User: How does this starting antibody Fv sit on its target, an archaeal thioredoxin family protein?
Target: MKDIKIKVVGPQNPCKRCKATKSVVEEAVHQHFTSAQQEHITITHVDVSAPETIEAYGLLDTPAVVINDTIVSEGEIPKTDYIKRKLLEFHE
Starting design: VH: EVQLQESGTELVKPGASVKISCKASGYTFTGHIVHWVKQRPEQGLEWIGYIDEQSGEAKYNEKFKVKATLTADQSSSTAYMQLNSLTSEDSAVYFCKRRDSKNPSVEYWGQGTTLTVSS VL: DIELTQSPSSLSASLGGKVTITCKASQDIHKIIGWYQHKPGKGPRLLIHYASSLMPGIPSRFRGSGSGRDYSFSISNLEGGDIATYYCLQPFDGSTFGGGTKLEIK

Reply: All structures and binding outcomes here are computed predictions, not assay results. Numbering is sequential along each chain; binder residues are marked VH or VL, and unmarked ones are the target's.

VH covers the strand from I71 to E74 and a nearby helix, with salt bridges from VH R99 to E74, VH D52 to K86 and VH E57 to R85. VL lies against the loop from L59 to T62, where its CDR-L3 backbone hydrogen-bonds to T62, and VL D93 pairs with R17.

User: Does VL P91A retain, exceed or fall short of the starting design's binding?

Reply: It is predicted to exceed it, and becomes the reference. Like proline, this CDR-L3 alanine packs on L59 and D61 and bonds backbone to backbone with T62. It adds another hydrogen bond to T62, though VL G94 loses one. Removing the ring may let the loop settle better.

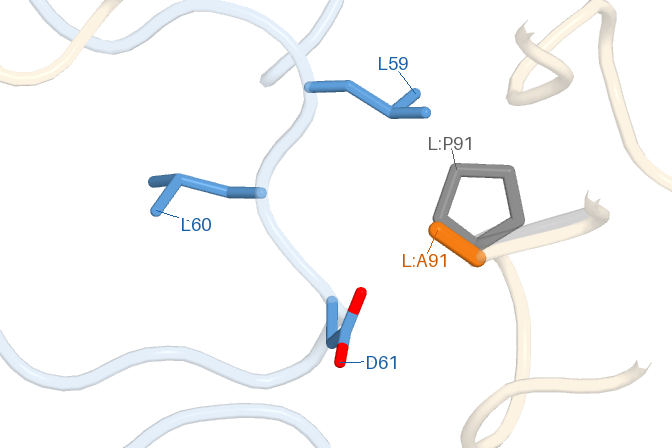
VL P91A beside L59, L60 and D61, with the old side chain gray, the new one orange and target residues blue. Only one of the repeated predictions is pictured each time, with dashes for its possible hydrogen bonds; some don't hold up in repeat predictions, and the text doesn't count them.

User: Does VH Q54H make the association less stable?

Reply: No, it is predicted to become more stable, so the change is kept. In CDR-H2, glutamine's hydrogen bond to K86 gives way to a histidine that only grazes K86 and E89. The gain may be indirect, as VH H32 now packs on T70 and VH Y50 hydrogen-bonds to S73.

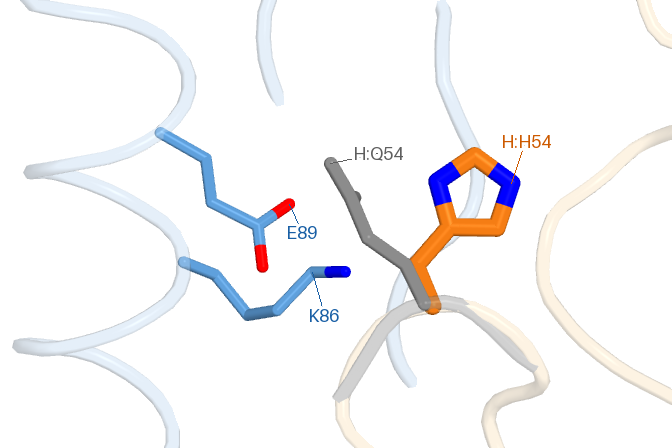
VH Q54H near K86 and E89.

User: I'm thinking about VH E107A/VL D93L. Worth it?

Reply: Probably not; binding is predicted to fall, and the reference stays. VH 107, in CDR-H3, has no lasting target contact either way. Leucine at VL 93 still touches R17 but cannot form aspartate's salt bridge. That may contribute, but the two changes aren't separated.

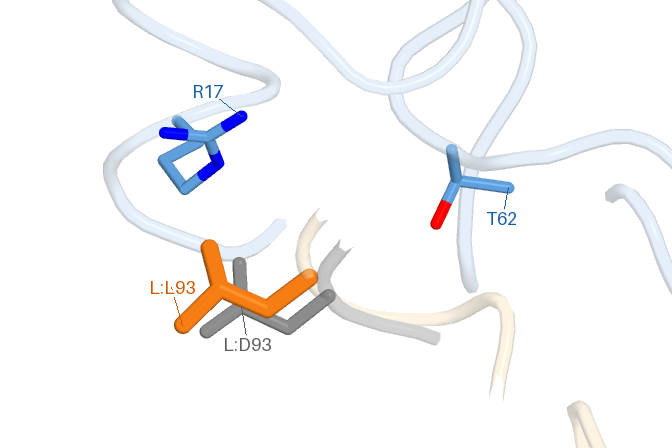
VL D93L with R17 and T62.

User: Is VH E107L an upgrade?

Reply: No, a predicted downgrade. Neither side chain holds a steady target contact. Elsewhere, packing on T70 and I71 is lost while other contacts appear, leaving no clear explanation.

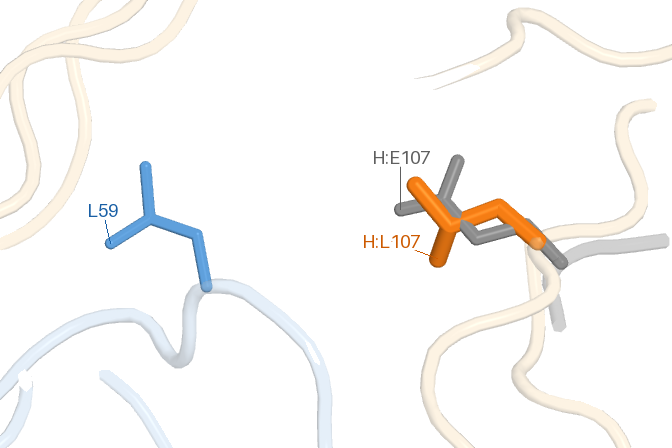
VH E107L shown with L59.

User: How does VL A91M compare with the reference?

Reply: Its predicted binding falls far short, and no reliable bound arrangement emerges. Alanine sits against L59 and D61 with its backbone bonded to T62, so a long methionine plausibly lacks room.

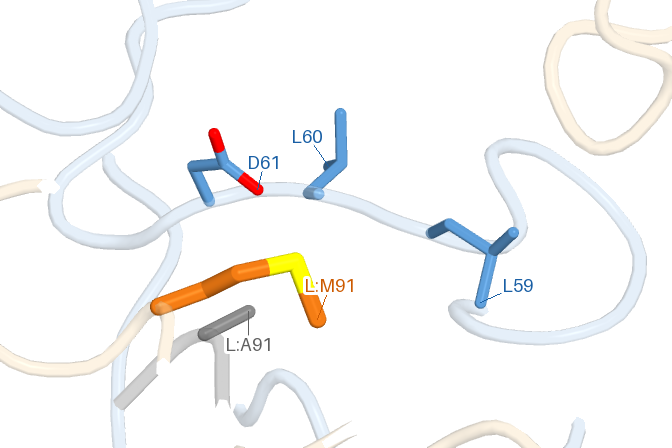
VL A91M with L59, L60 and D61.

User: Does VL Y50S destabilize the complex?

Reply: Yes, the modelled association becomes less stable. This CDR-L2 tyrosine rests on S49 and I54, which serine scarcely reaches. The broad ring probably supplies packing that a small polar group cannot.

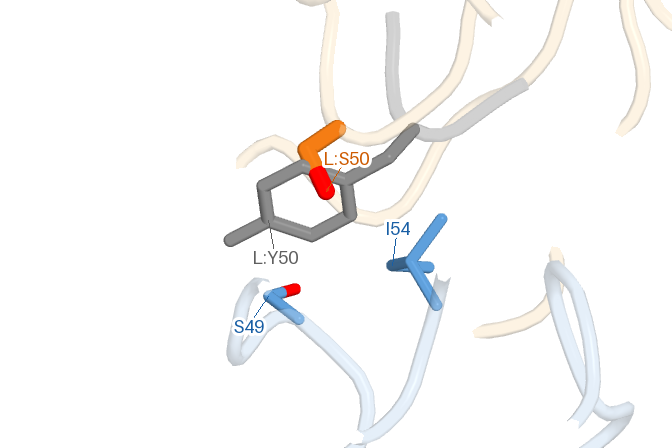
VL Y50S beside S49 and I54.

User: Would VH I33G be worth making?

Reply: Probably not; weaker binding is expected. This CDR-H1 isoleucine lies across I71, V72 and S73, whereas glycine keeps no steady contact. VH H35 also loses its packing on E74, suggesting that bulk here helps seat VH on the strand.

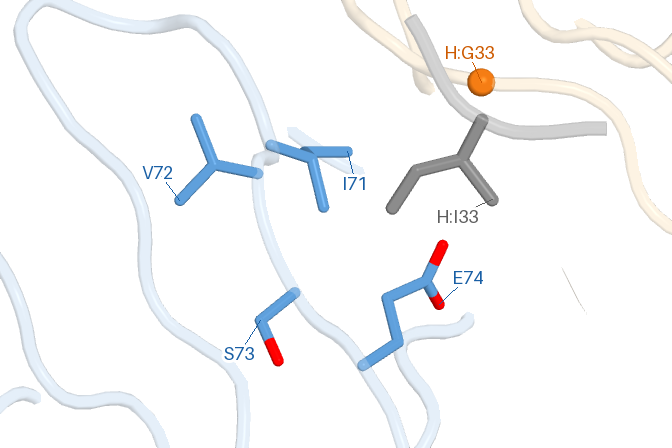
VH I33G along I71, V72, S73 and E74.

User: Is VH R99A an improvement?

Reply: No, a large predicted downgrade, with no dependable pose. The CDR-H3 arginine forms a salt bridge with E74 and hydrogen-bonds to the backbone of Y57 and L59. Alanine can do neither, so this likely removes a central anchor.

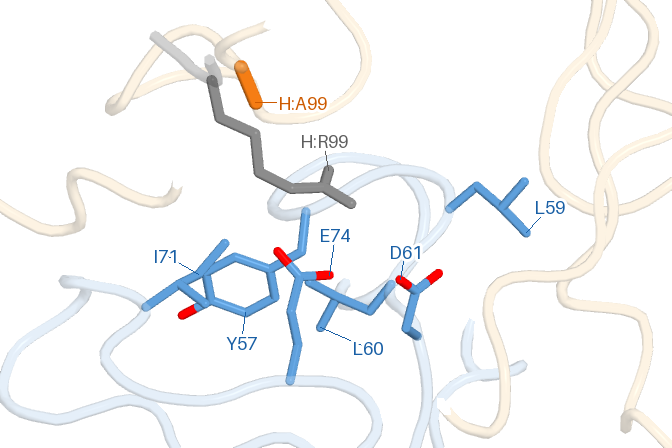
VH R99A laid onto the earlier design's pose, with Y57, L59, L60, D61, I71 and E74.

User: Does VL I32R/L89Q match, beat or trail the reference?

Reply: It trails far behind in predicted binding. In CDR-L1, arginine keeps isoleucine's contact with V48 and adds P11, a salt bridge with D47 and a hydrogen bond to S49. In CDR-L3, glutamine bonds to D61 where leucine just brushed L59.

However, VL A91 loses its backbone-to-backbone bond with T62, and VH I33 leaves I71. The new polar contacts may come at the expense of fit, though neither change can be singled out.

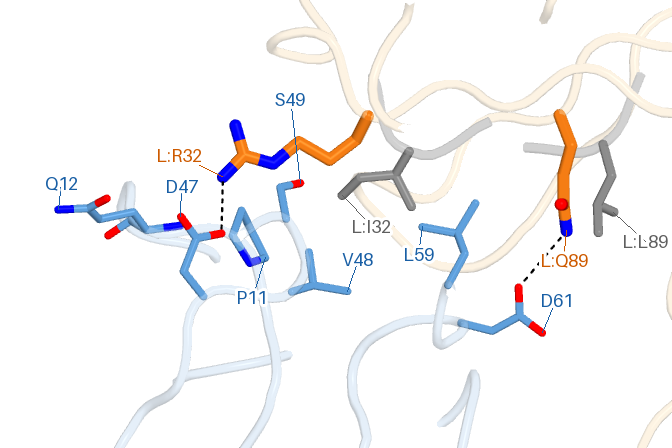
VL I32R/L89Q with P11, D47, V48, S49, L59 and D61.

User: Does VL D93H/S95R make the association less stable?

Reply: No, it is predicted to be more stable, and both changes enter the reference. Histidine still packs on R17, with a hydrogen bond replacing the salt bridge. At VL 95, also in CDR-L3, serine hardly reaches D61, while arginine packs against it and forms a salt bridge. That pairing is a plausible benefit, but the credit belongs to the changes together.

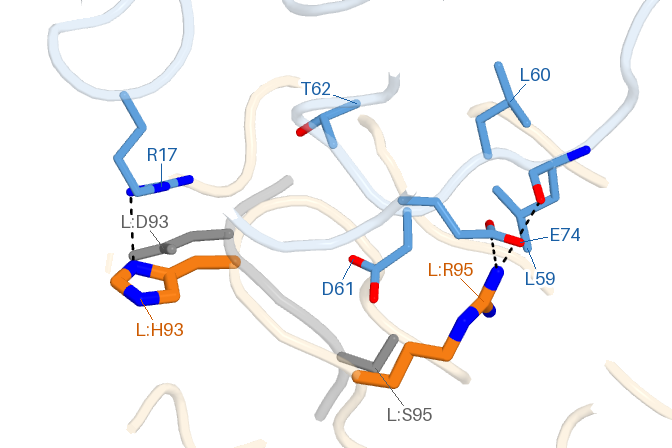
VL D93H/S95R with R17, D61, T62 and E74.

User: I'm considering VH S105P. Worth it?

Reply: Probably not; binding is predicted to drop. This CDR-H3 serine hydrogen-bonds to the backbone of E55, while proline, unable to donate a hydrogen bond, rests on G58. VH P104 also loses Y57 and VH R99 loses I71, suggesting a less suitable loop shape.

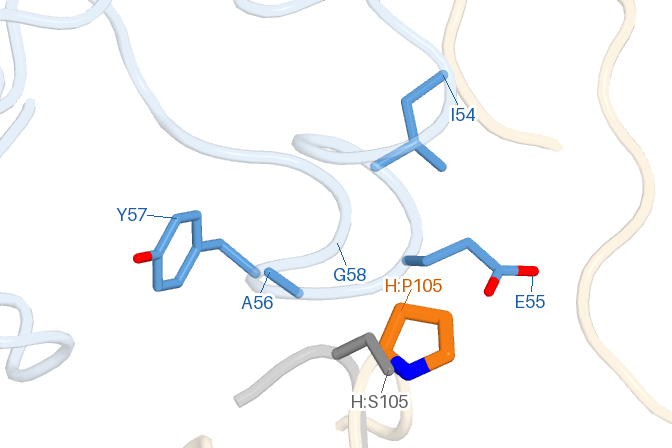
VH S105P beside I54, E55, Y57 and G58.

User: Is VL A91G an upgrade?

Reply: More of a sidegrade in predicted binding, so alanine stays. Glycine gives up packing on L59 and D61 but keeps the backbone bond to T62, and VH S105 gains one to A56. The backbone seems to matter more here than the methyl group.

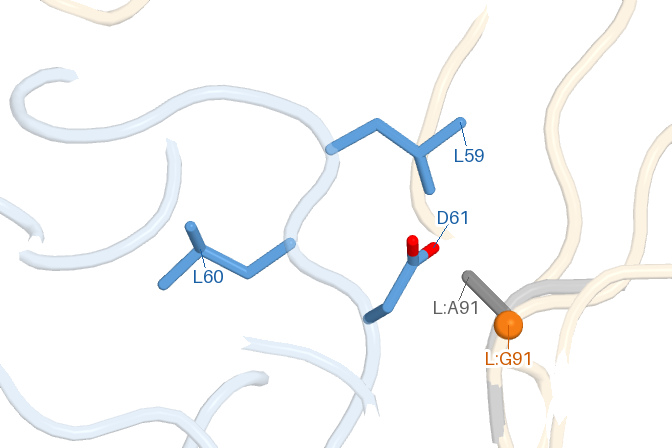
VL A91G beside L59, L60 and D61.

User: Does VH H35A retain, exceed or fall short of the reference's binding?

Reply: It is predicted to fall far short. The CDR-H1 histidine packs on and hydrogen-bonds to E74, while alanine makes no lasting contact. VH Y50 loses its hold on E74 too. Together with VH R99A, this points to E74 as a key attachment site.

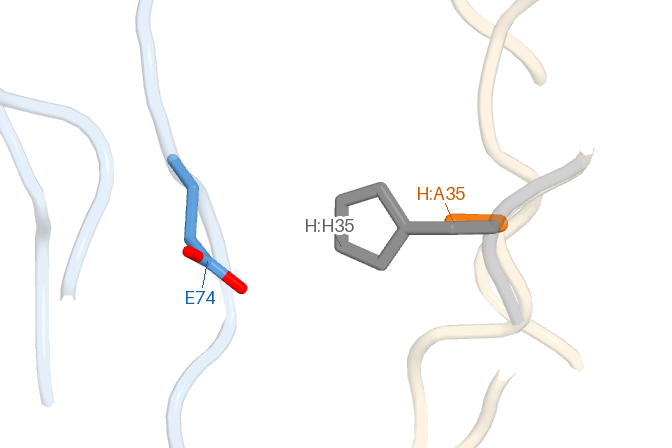
VH H35A shown with E74.

User: Does VH I33L destabilize the association?

Reply: No, the computed association becomes more stable, and leucine is carried forward. Isoleucine packs on I71 and V72 in the reference; leucine covers V72, S73 and E74. It keeps the hydrophobic bulk that glycine lacks, and branching farther from the backbone may suit this strand better.

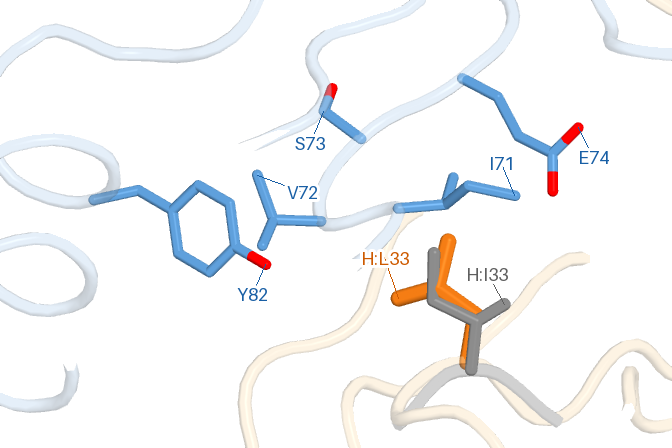
VH I33L along I71, V72, S73 and E74.

User: What about VL R95K? Worth it?

Reply: Probably not; a loss of binding is predicted. Both side chains pack on D61 and form a salt bridge with it, so the contacts don't explain the difference. Arginine's flat, wider tip may hold the carboxylate better.

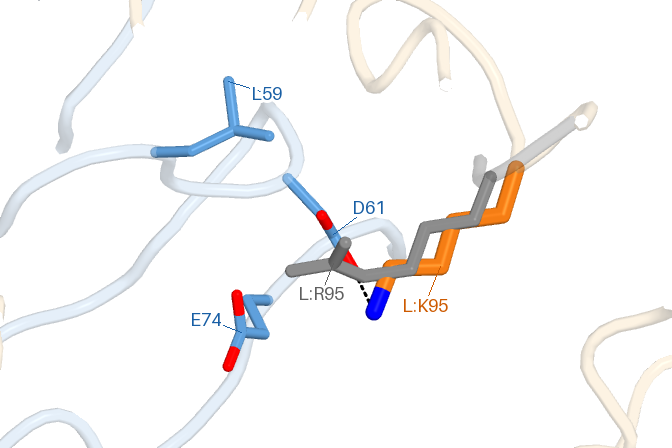
VL R95K with L59, D61 and E74.

User: Is VL A91M an upgrade on the current reference?

Reply: No, a predicted downgrade, though this time it has a pose. Methionine adds L60 to alanine's contacts with L59 and D61, but loses the backbone bond to T62. VH L33 also leaves E74, VH P104 leaves I71 and VL L46 leaves L59, consistent with excess bulk displacing the binder.

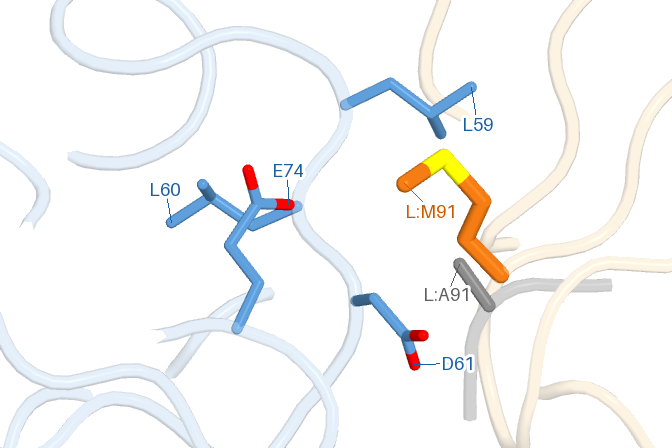
VL A91M against L59, L60, D61 and E74.

User: How does VH H32D compare with the reference?

Reply: It retains about the same predicted binding and isn't adopted. The CDR-H1 histidine packs on T70 and hydrogen-bonds to K86. Aspartate forms a salt bridge with K86 instead, but loses T70 and sits near the likewise negative E89. These effects may cancel.

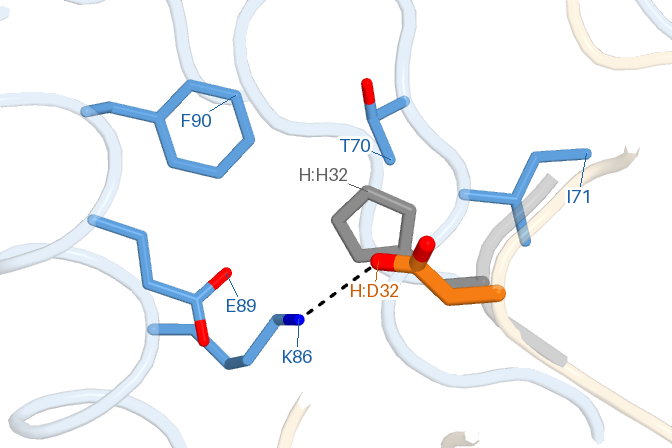
VH H32D with T70, K86 and E89.

User: Does VH P104S make the association less stable?

Reply: No, predicted stability is about the same, and proline stays. In CDR-H3, proline packs on Y57 and I71. Serine keeps Y57 and trades I71 for a backbone hydrogen bond with A56, apparently an even exchange.

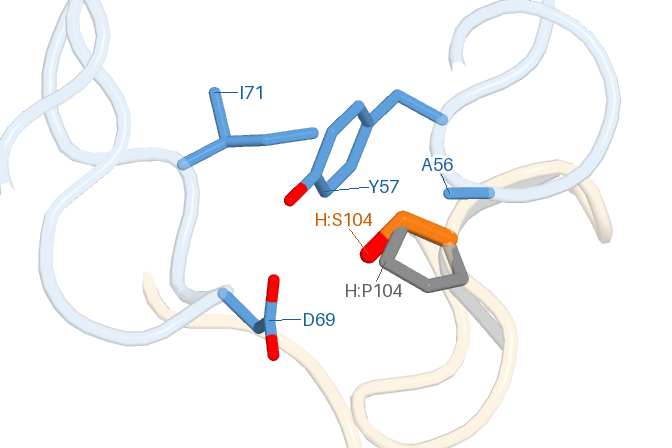
VH P104S near A56, Y57 and I71.

User: Which design comes out best?

Reply: The one carrying VH I33L/Q54H and VL P91A/D93H/S95R. It is predicted to bind far better than the start, with a confidently modelled interface.
Final design: VH: EVQLQESGTELVKPGASVKISCKASGYTFTGHLVHWVKQRPEQGLEWIGYIDEHSGEAKYNEKFKVKATLTADQSSSTAYMQLNSLTSEDSAVYFCKRRDSKNPSVEYWGQGTTLTVSS VL: DIELTQSPSSLSASLGGKVTITCKASQDIHKIIGWYQHKPGKGPRLLIHYASSLMPGIPSRFRGSGSGRDYSFSISNLEGGDIATYYCLQAFHGRTFGGGTKLEIK

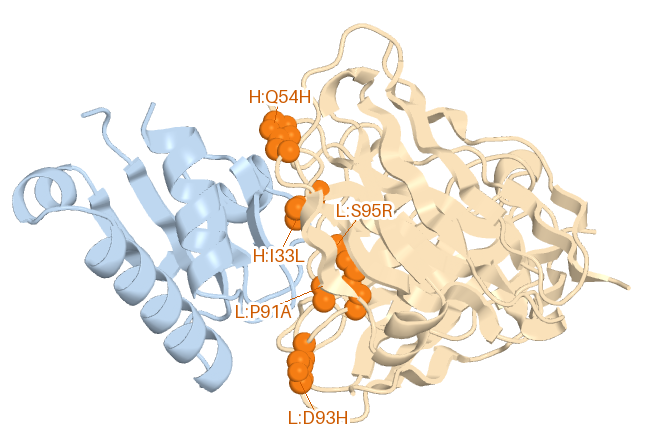
The final complex, with the target pale blue, the binder pale orange and side chains that differ from the start as orange spheres.

User: What does this target want from a binder?

Reply: The predictions favor surrounding E74 with arginine at VH 99 and histidine at VH 35, with leucine at VH 33 lying along the same strand. On the loop from L59 to T62, they favor alanine or glycine at VL 91, preserving the backbone bond to T62, and arginine over lysine at VL 95, facing D61.

Around these, they favor tyrosine at VL 50 against S49 and I54, serine over proline at VH 105, and histidine at VH 54. Histidine at VL 93 meets R17, with support only alongside VL R95. VH 32 and VH 104 each tolerate the alternative tried.

They argue against stripping the side chains around E74, crowding VL 91, or putting leucine at VH 107 despite its lack of steady contact. They also caution against adding polar contacts, as in VL I32R/L89Q, when the backbone pairing with T62 is lost in exchange.